The target is a DUF1844 domain-containing protein from a Planctomycetota bacterium.

Target sequence: MSDEQQIPEASFLTVVYTLATQAMIALGEIPNPMTGKTAMDPRQARWHIDSLLIIRDKTRGNLTEEEEQGLANALSQVQLTYVEKTRNTATPVPDAETTPDDDGSEEANE

Starting nanobody, numbered sequentially along the chain: QVQLVESGGGLVQAGGSLRLSCAASGRTSKIKSQGWFRQAPGKEREFVAAIGPRTGYPYYADSVKGRFTISRDNAKNTVYLQMNSLKPEDTAVYYCAARTRRTLFSFRDRLGYWGQGTQVTVSS

In silico complex, binder last:
């Protein structure tokens, strides 16, 4: 509440950037502004990415070119960051297996 | 500072296979991760597969798991997408994308890179 004067004007892309920033915080890419520290919460990151995907689907055919491009850029960056951060944190304890795998499933973490 | 060029698209019958390539040039040491996205006619660009830094595991959208394989040849600075068991719903322009910088607070800046796309058409 005390920072309402610093809130950017509401727009489609402001909503998109807010969700993308929250995903980046959850991926440890941006420090949490309340604690000043970075932390990984991949489930929260996924939640914000899924929220962006829902917004993309619900706004199909109703966005300007700039809005479409901004959403595509934001989604690509958070999704690529998600892979970078979660696939590297799945580095196994001493294990002779190589990293590339056509199985490719992170949810198959054993 | 990074250029991405896709190749390998084409027309193929359902059940067939294609291999896409994404050659990167320029400041490729700055790339953190790369992936493939696709855009079907009248639809938004959607995630297909990604591979992290040199030793990272790949990640796939549910719709392509078990059929597509992403891989990297670091000597050639090239990422591949092997697409098997293709379906008509895989018809799209396929784009290579790269992430090179941490995103701080704004996505209005172009902080990532896209190729120009390669058409894949799967006929029934």

All structures and binding effects here are computed, not measured.

The first candidate, R99→M + R102→F + F107→P, is predicted to bind far less strongly than the starting design, our initial reference. All three mutations lie in CDR3. Binder R99 forms salt bridges with target E29 and E84, hydrogen-bonds to T81 and lies against Q77, L80 and T81. Methionine keeps a long chain but cannot supply that charge. Binder F107 rests on target Y17, while R102 has no steady partner. The variant yields no reliable pose, so its new contacts are unknown.

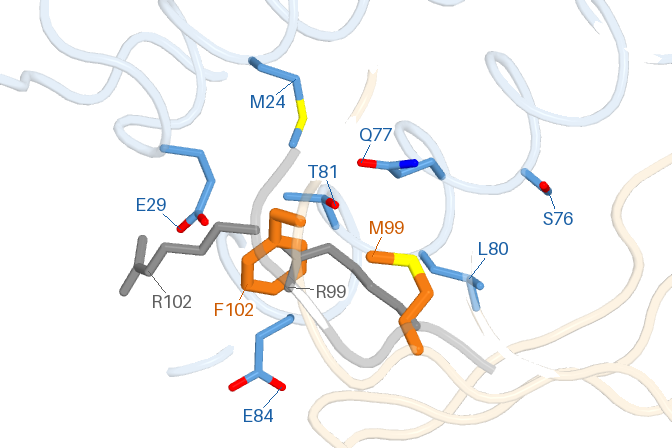
R99→M and R102→F near target E29, T81 and E84, with old side chains gray, new ones orange and target residues blue. These views use one predicted model apiece and draw its polar contacts as dashes; the text follows the consensus of the predictions, so the two can differ.

After P58→V + A97→G + F107→Q, the nanobody is predicted to bind more loosely. Binder P58 and A97 only graze target R87 and L80, respectively. With no dependable pose, losing the F107 ring against target Y17 is one possible cause, and a more flexible backbone is another.

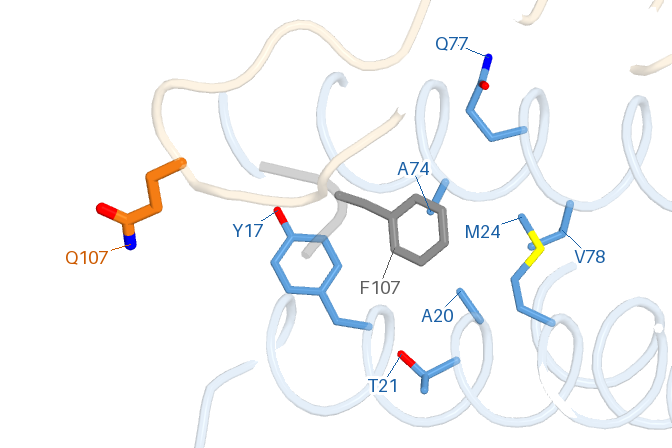
F107→Q overlaid on the reference pose, near target Y17, A20 and M24.

For R99→T + T103→V, predicted affinity declines sharply, and the complex cannot be placed with confidence. Binder T103 merely brushes target I30, so suspicion falls on position 99, where a short, neutral threonine cannot replace the salt bridges.

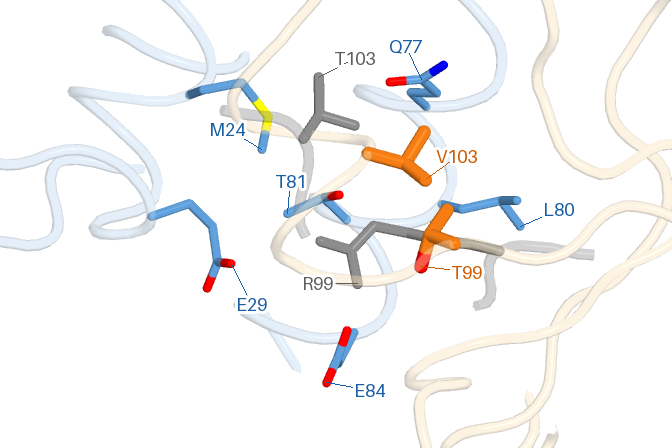
R99→T and T103→V near target M24, E29 and E84.

The complex bearing S33→K + R99→H + G112→R is expected to be much looser than the reference. No trustworthy pose emerges. Histidine is shorter than arginine and mostly uncharged. The positive charges added at binder positions 33 and 112, which previously skim the target helix spanning Q77 to E84, apparently do not compensate.

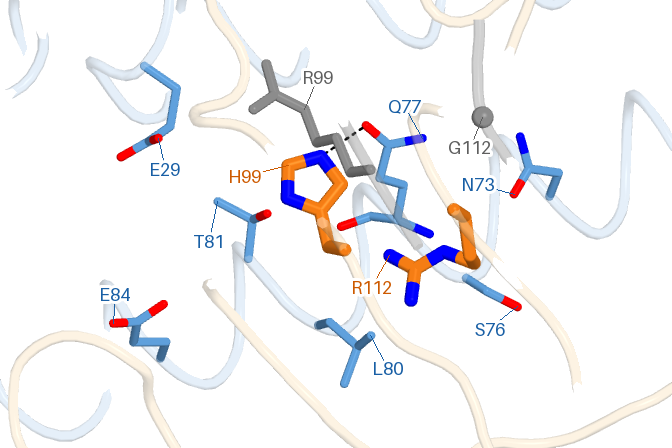
R99→H and G112→R near target E29, Q77 and E84.

For S33→V + T103→N, the model expects binding to fall. In CDR1, V33 packs against target L80, V83 and E84, while binder N103 loses touch with the target. The pose shifts, and binder Y59 gains a hydrogen bond to target R46 but leaves R87. Framework residues R45 and W114 lose their hydrogen bonds to target R56 and N73. Better local packing may thus cost contacts elsewhere.

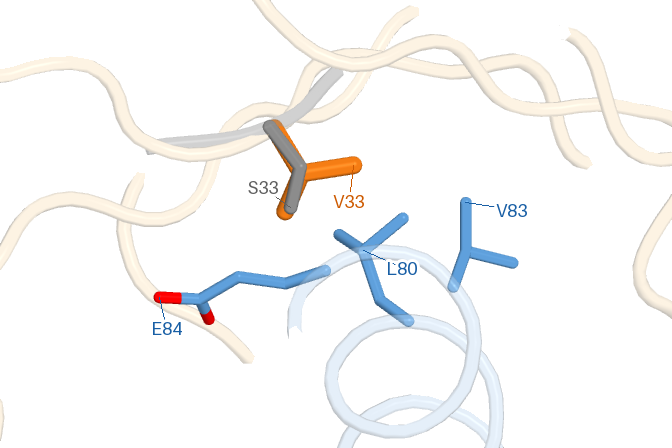
S33→V beside target L80, V83 and E84, with the old binder overlaid on the new pose.

The I51→R + R99→T variant is predicted to bind less strongly than the reference, and its pose is uncertain. Binder I51, in CDR2, has no lasting target contact, and an arginine there does not seem to replace the one removed from 99.

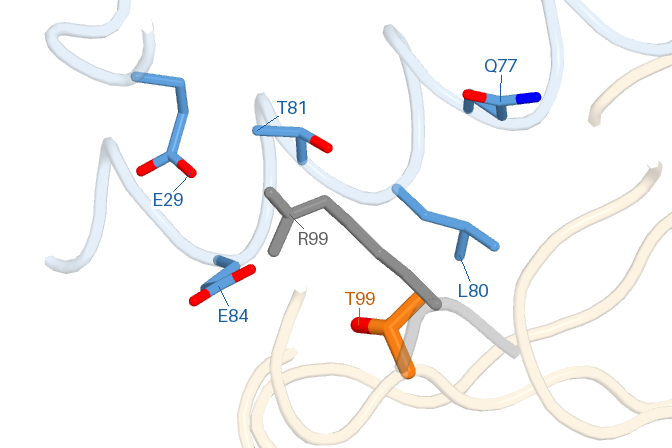
R99→T near target E29, T81 and E84.

After S33→L + Y57→D + F107→H, modelled binding is far looser. Binder Y57 and F107 pack against target R87 and Y17, respectively. Both give way to smaller, more polar residues, while position 33 gains bulk. Without a credible pose, these effects cannot be separated.

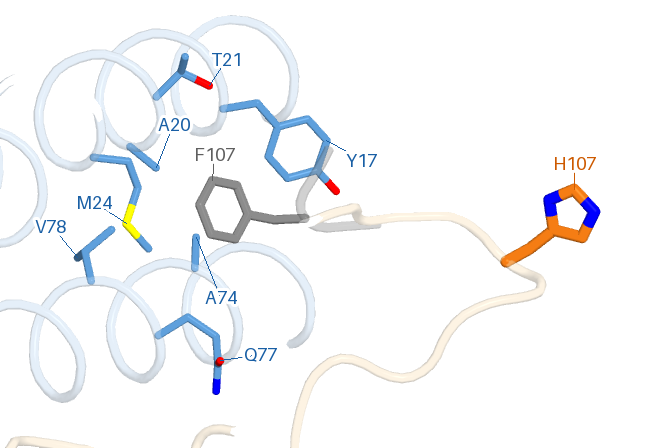
F107→H overlaid on the reference pose, near target Y17, T21 and M24.

With A98→L + F105→I + F107→S, predicted affinity improves, and this candidate becomes the reference. Binder L98 makes a backbone hydrogen bond to target Q77. Position 105 moves from target I30 onto Y17, A20 and M24, a largely hydrophobic helical surface suited to isoleucine, while S107 only grazes Y17. Shrinking 107 may free room for 105, although no mutation is tested alone.

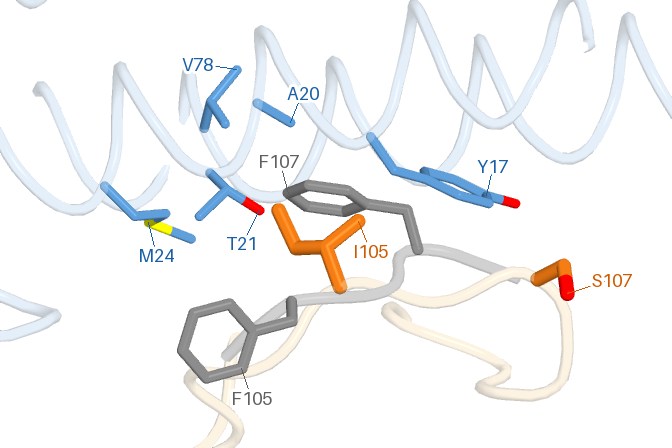
F105→I and F107→S near target Y17, A20 and M24, with the old binder overlaid on the new pose.

The complex bearing Y59→F + S106→G is predicted to be looser than this new reference. Binder Y59, in CDR2, now hydrogen-bonds to target R46 and packs against Y82, V83 and R87. Phenylalanine lacks the hydroxyl and retains only V83, suggesting that this polar group helps seat the ring. Binder position 106 skims target Y17 either way, and the shifted pose costs R99 its packing on target Q77.

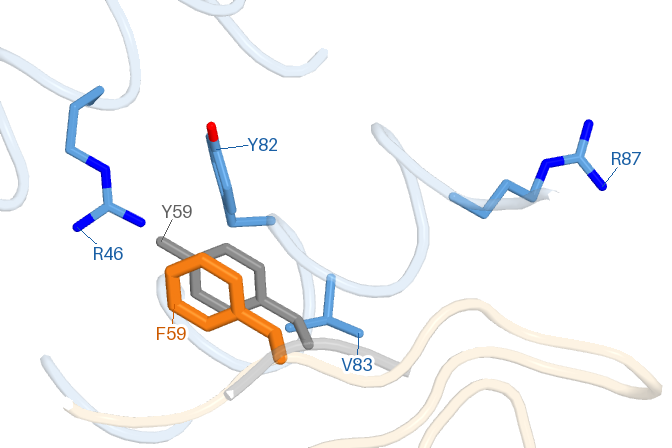
Y59→F among target R46, Y82, V83 and R87.

For I51→Y + S107→T, the model expects binding to drop. The pose moves, and the two binder positions lose their faint contacts with target V83 and Y17, respectively. Such small losses do not clearly explain the result.

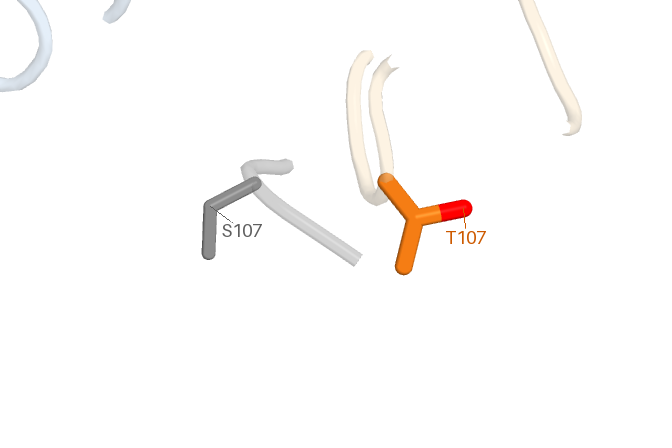
S107→T with the old binder overlaid on the new pose and no target residue close enough to draw.

The K32→Y + L111→V variant is predicted to bind far less strongly, with no reliable pose. Binder K32 lies against target E84, and L111 against target N73. Removing a positive charge beside a glutamate could hurt, as could shortening the leucine.

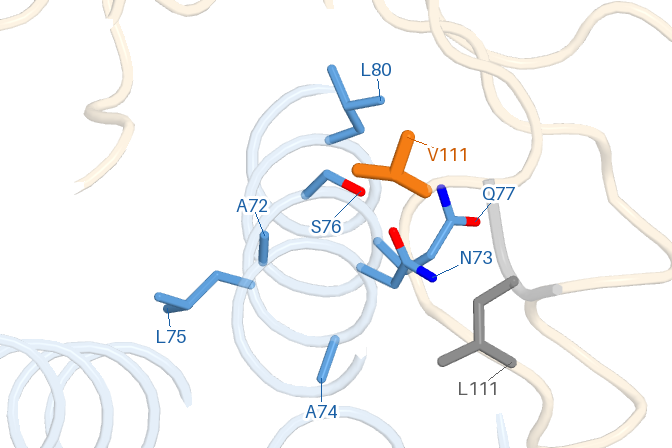
L111→V overlaid on the reference pose, near target N73, S76 and Q77.

After R99→Y + I105→Y + G112→L, the nanobody is expected to bind much more loosely. Its placement is unresolved. Binder R99's salt bridges are again removed, a hydroxyl is added where 105 meets hydrophobic target surface, and leucine may crowd target Q77. This combination says little about tyrosine at 105 alone.

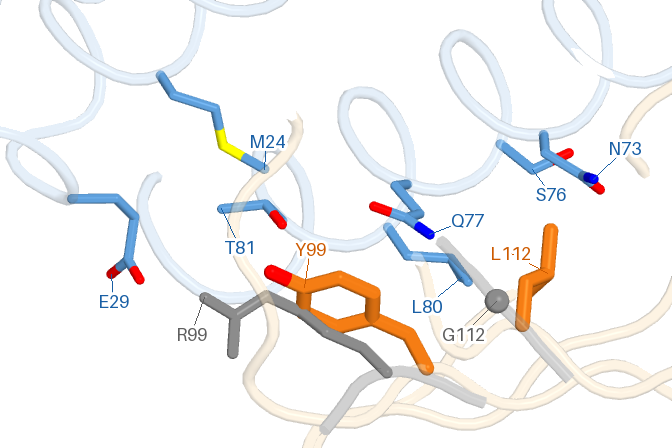
R99→Y and G112→L near target E29, Q77 and T81.

With S33→D + I105→L, predicted affinity declines steeply and no convincing pose remains. In the reference, binder S33 hydrogen-bonds to the backbone of target L80. Aspartate cannot donate that bond and may be repelled by target E84. Leucine at 105 is a milder change, though its different branching could fit target Y17, A20 and M24 less well.

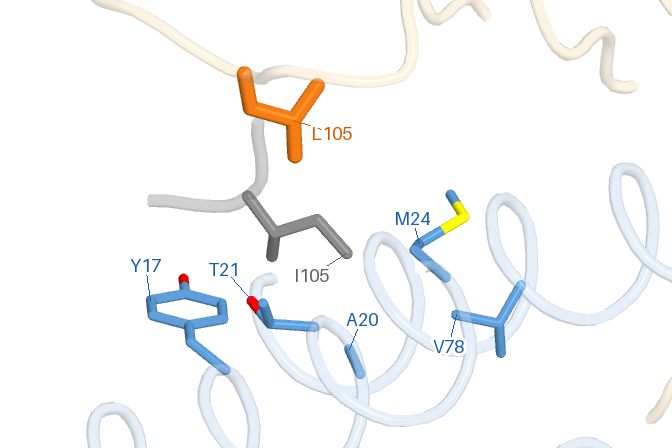
I105→L overlaid on the reference pose, near target Y17, A20 and M24.

The complex bearing T55→R + R99→N + T103→I is predicted to be far looser, and its geometry is uncertain. Binder T55 grazes target N88, and T103 now rests on target E29. Asparagine at 99 can hydrogen-bond but lacks arginine's reach and charge, which again seems the likeliest problem.

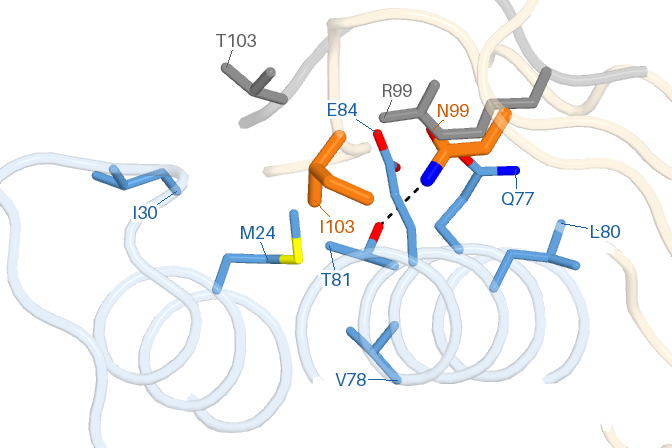
R99→N and T103→I near target I30, T81 and E84.

For P53→H + I105→F, the model expects binding to rise greatly, making this the reference. Binder F105 keeps target Y17, A20 and M24 and adds T21, A74, Q77 and V78, so its ring spans two helices. Phenylalanine also occupies 105 in the starting design, where it meets target I30 instead, so the surrounding loop probably decides where it lands.

Binder H53 gives up proline's contact with target N88. As the pose shifts, binder Y59 gains hydrogen bonds to target T86, including its backbone, and R99 packs against target E29. The broader packing at 105 plausibly drives the gain, but H53 may contribute by reshaping CDR2.

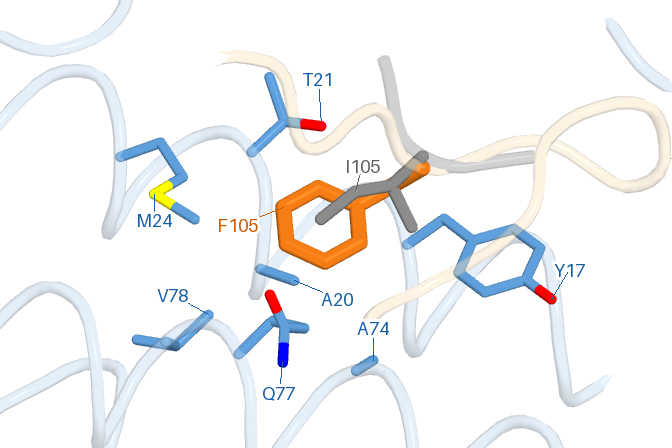
I105→F among target Y17, A20, T21, M24, A74, Q77 and V78.

The A50→M + T55→V variant is predicted to bind far less strongly than this reference, without a dependable pose. Binder A50 sits against target V83, where methionine may be too large. Valine at 55 keeps threonine's shape but presents no hydroxyl beside target R87.

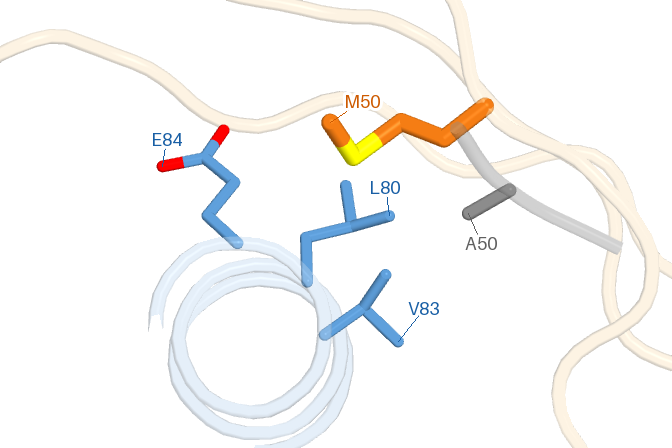
A50→M near target L80, V83 and E84.

After Y57→L + L98→M, the nanobody is predicted to bind more loosely. Binder M98 preserves the backbone hydrogen bond to target Q77. Binder L57 packs on target R87, abandoning tyrosine's packing and hydrogen bond with N88. Binder T55 takes over N88 in the shifted pose, but Y59 loses its bonds to target T86 and R99 its packing on target E29. Tyrosine at 57 may therefore help position its neighbors.

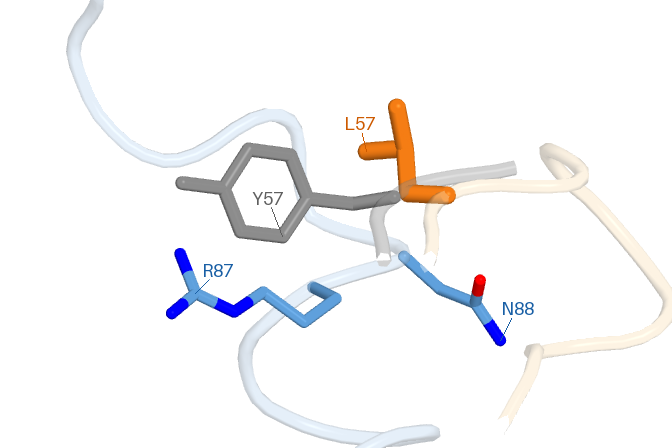
Y57→L beside target R87 and N88.

The best design overall is the P53→H + I105→F candidate, which differs from the start by P53→H + A98→L + F107→S. Its modelled interface is confident, and its predicted binding is far stronger than the starting design's.

Final sequence: QVQLVESGGGLVQAGGSLRLSCAASGRTSKIKSQGWFRQAPGKEREFVAAIGHRTGYPYYADSVKGRFTISRDNAKNTVYLQMNSLKPEDTAVYYCALRTRRTLFSSRDRLGYWGQGTQVTVSS

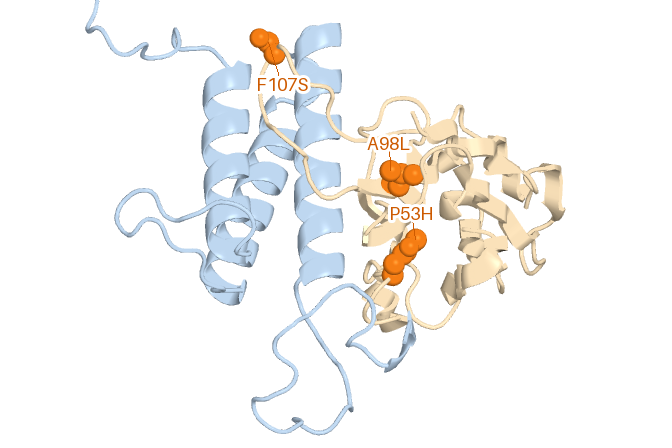
The final complex, with the target pale blue, the binder pale orange and side chains that differ from the start as orange spheres.

Against this target, the predictions favor two CDR3 anchors: an arginine at binder 99 pairing with target E29 and E84, and a phenylalanine at 105 nestled between the helices bearing target Y17 and V78. The favored loop also has leucine at 98 and a small serine at 107. In CDR2, binder tyrosines 57 and 59 supply both packing and hydrogen bonds at target N88 and T86. Small residues suit binder 33 and 50, against target L80 and V83. The framework completes the interface, with F37, F47 and W114 along the target helix from N73 to L80, and E44 forming a salt bridge with target R60.

The predictions argue most consistently against replacing binder R99, since every such candidate fares worse, although each carries other mutations too. More tentatively, they disfavor bulk or charge at 33, bulk at 50, and nonpolar replacements for the two CDR2 tyrosines.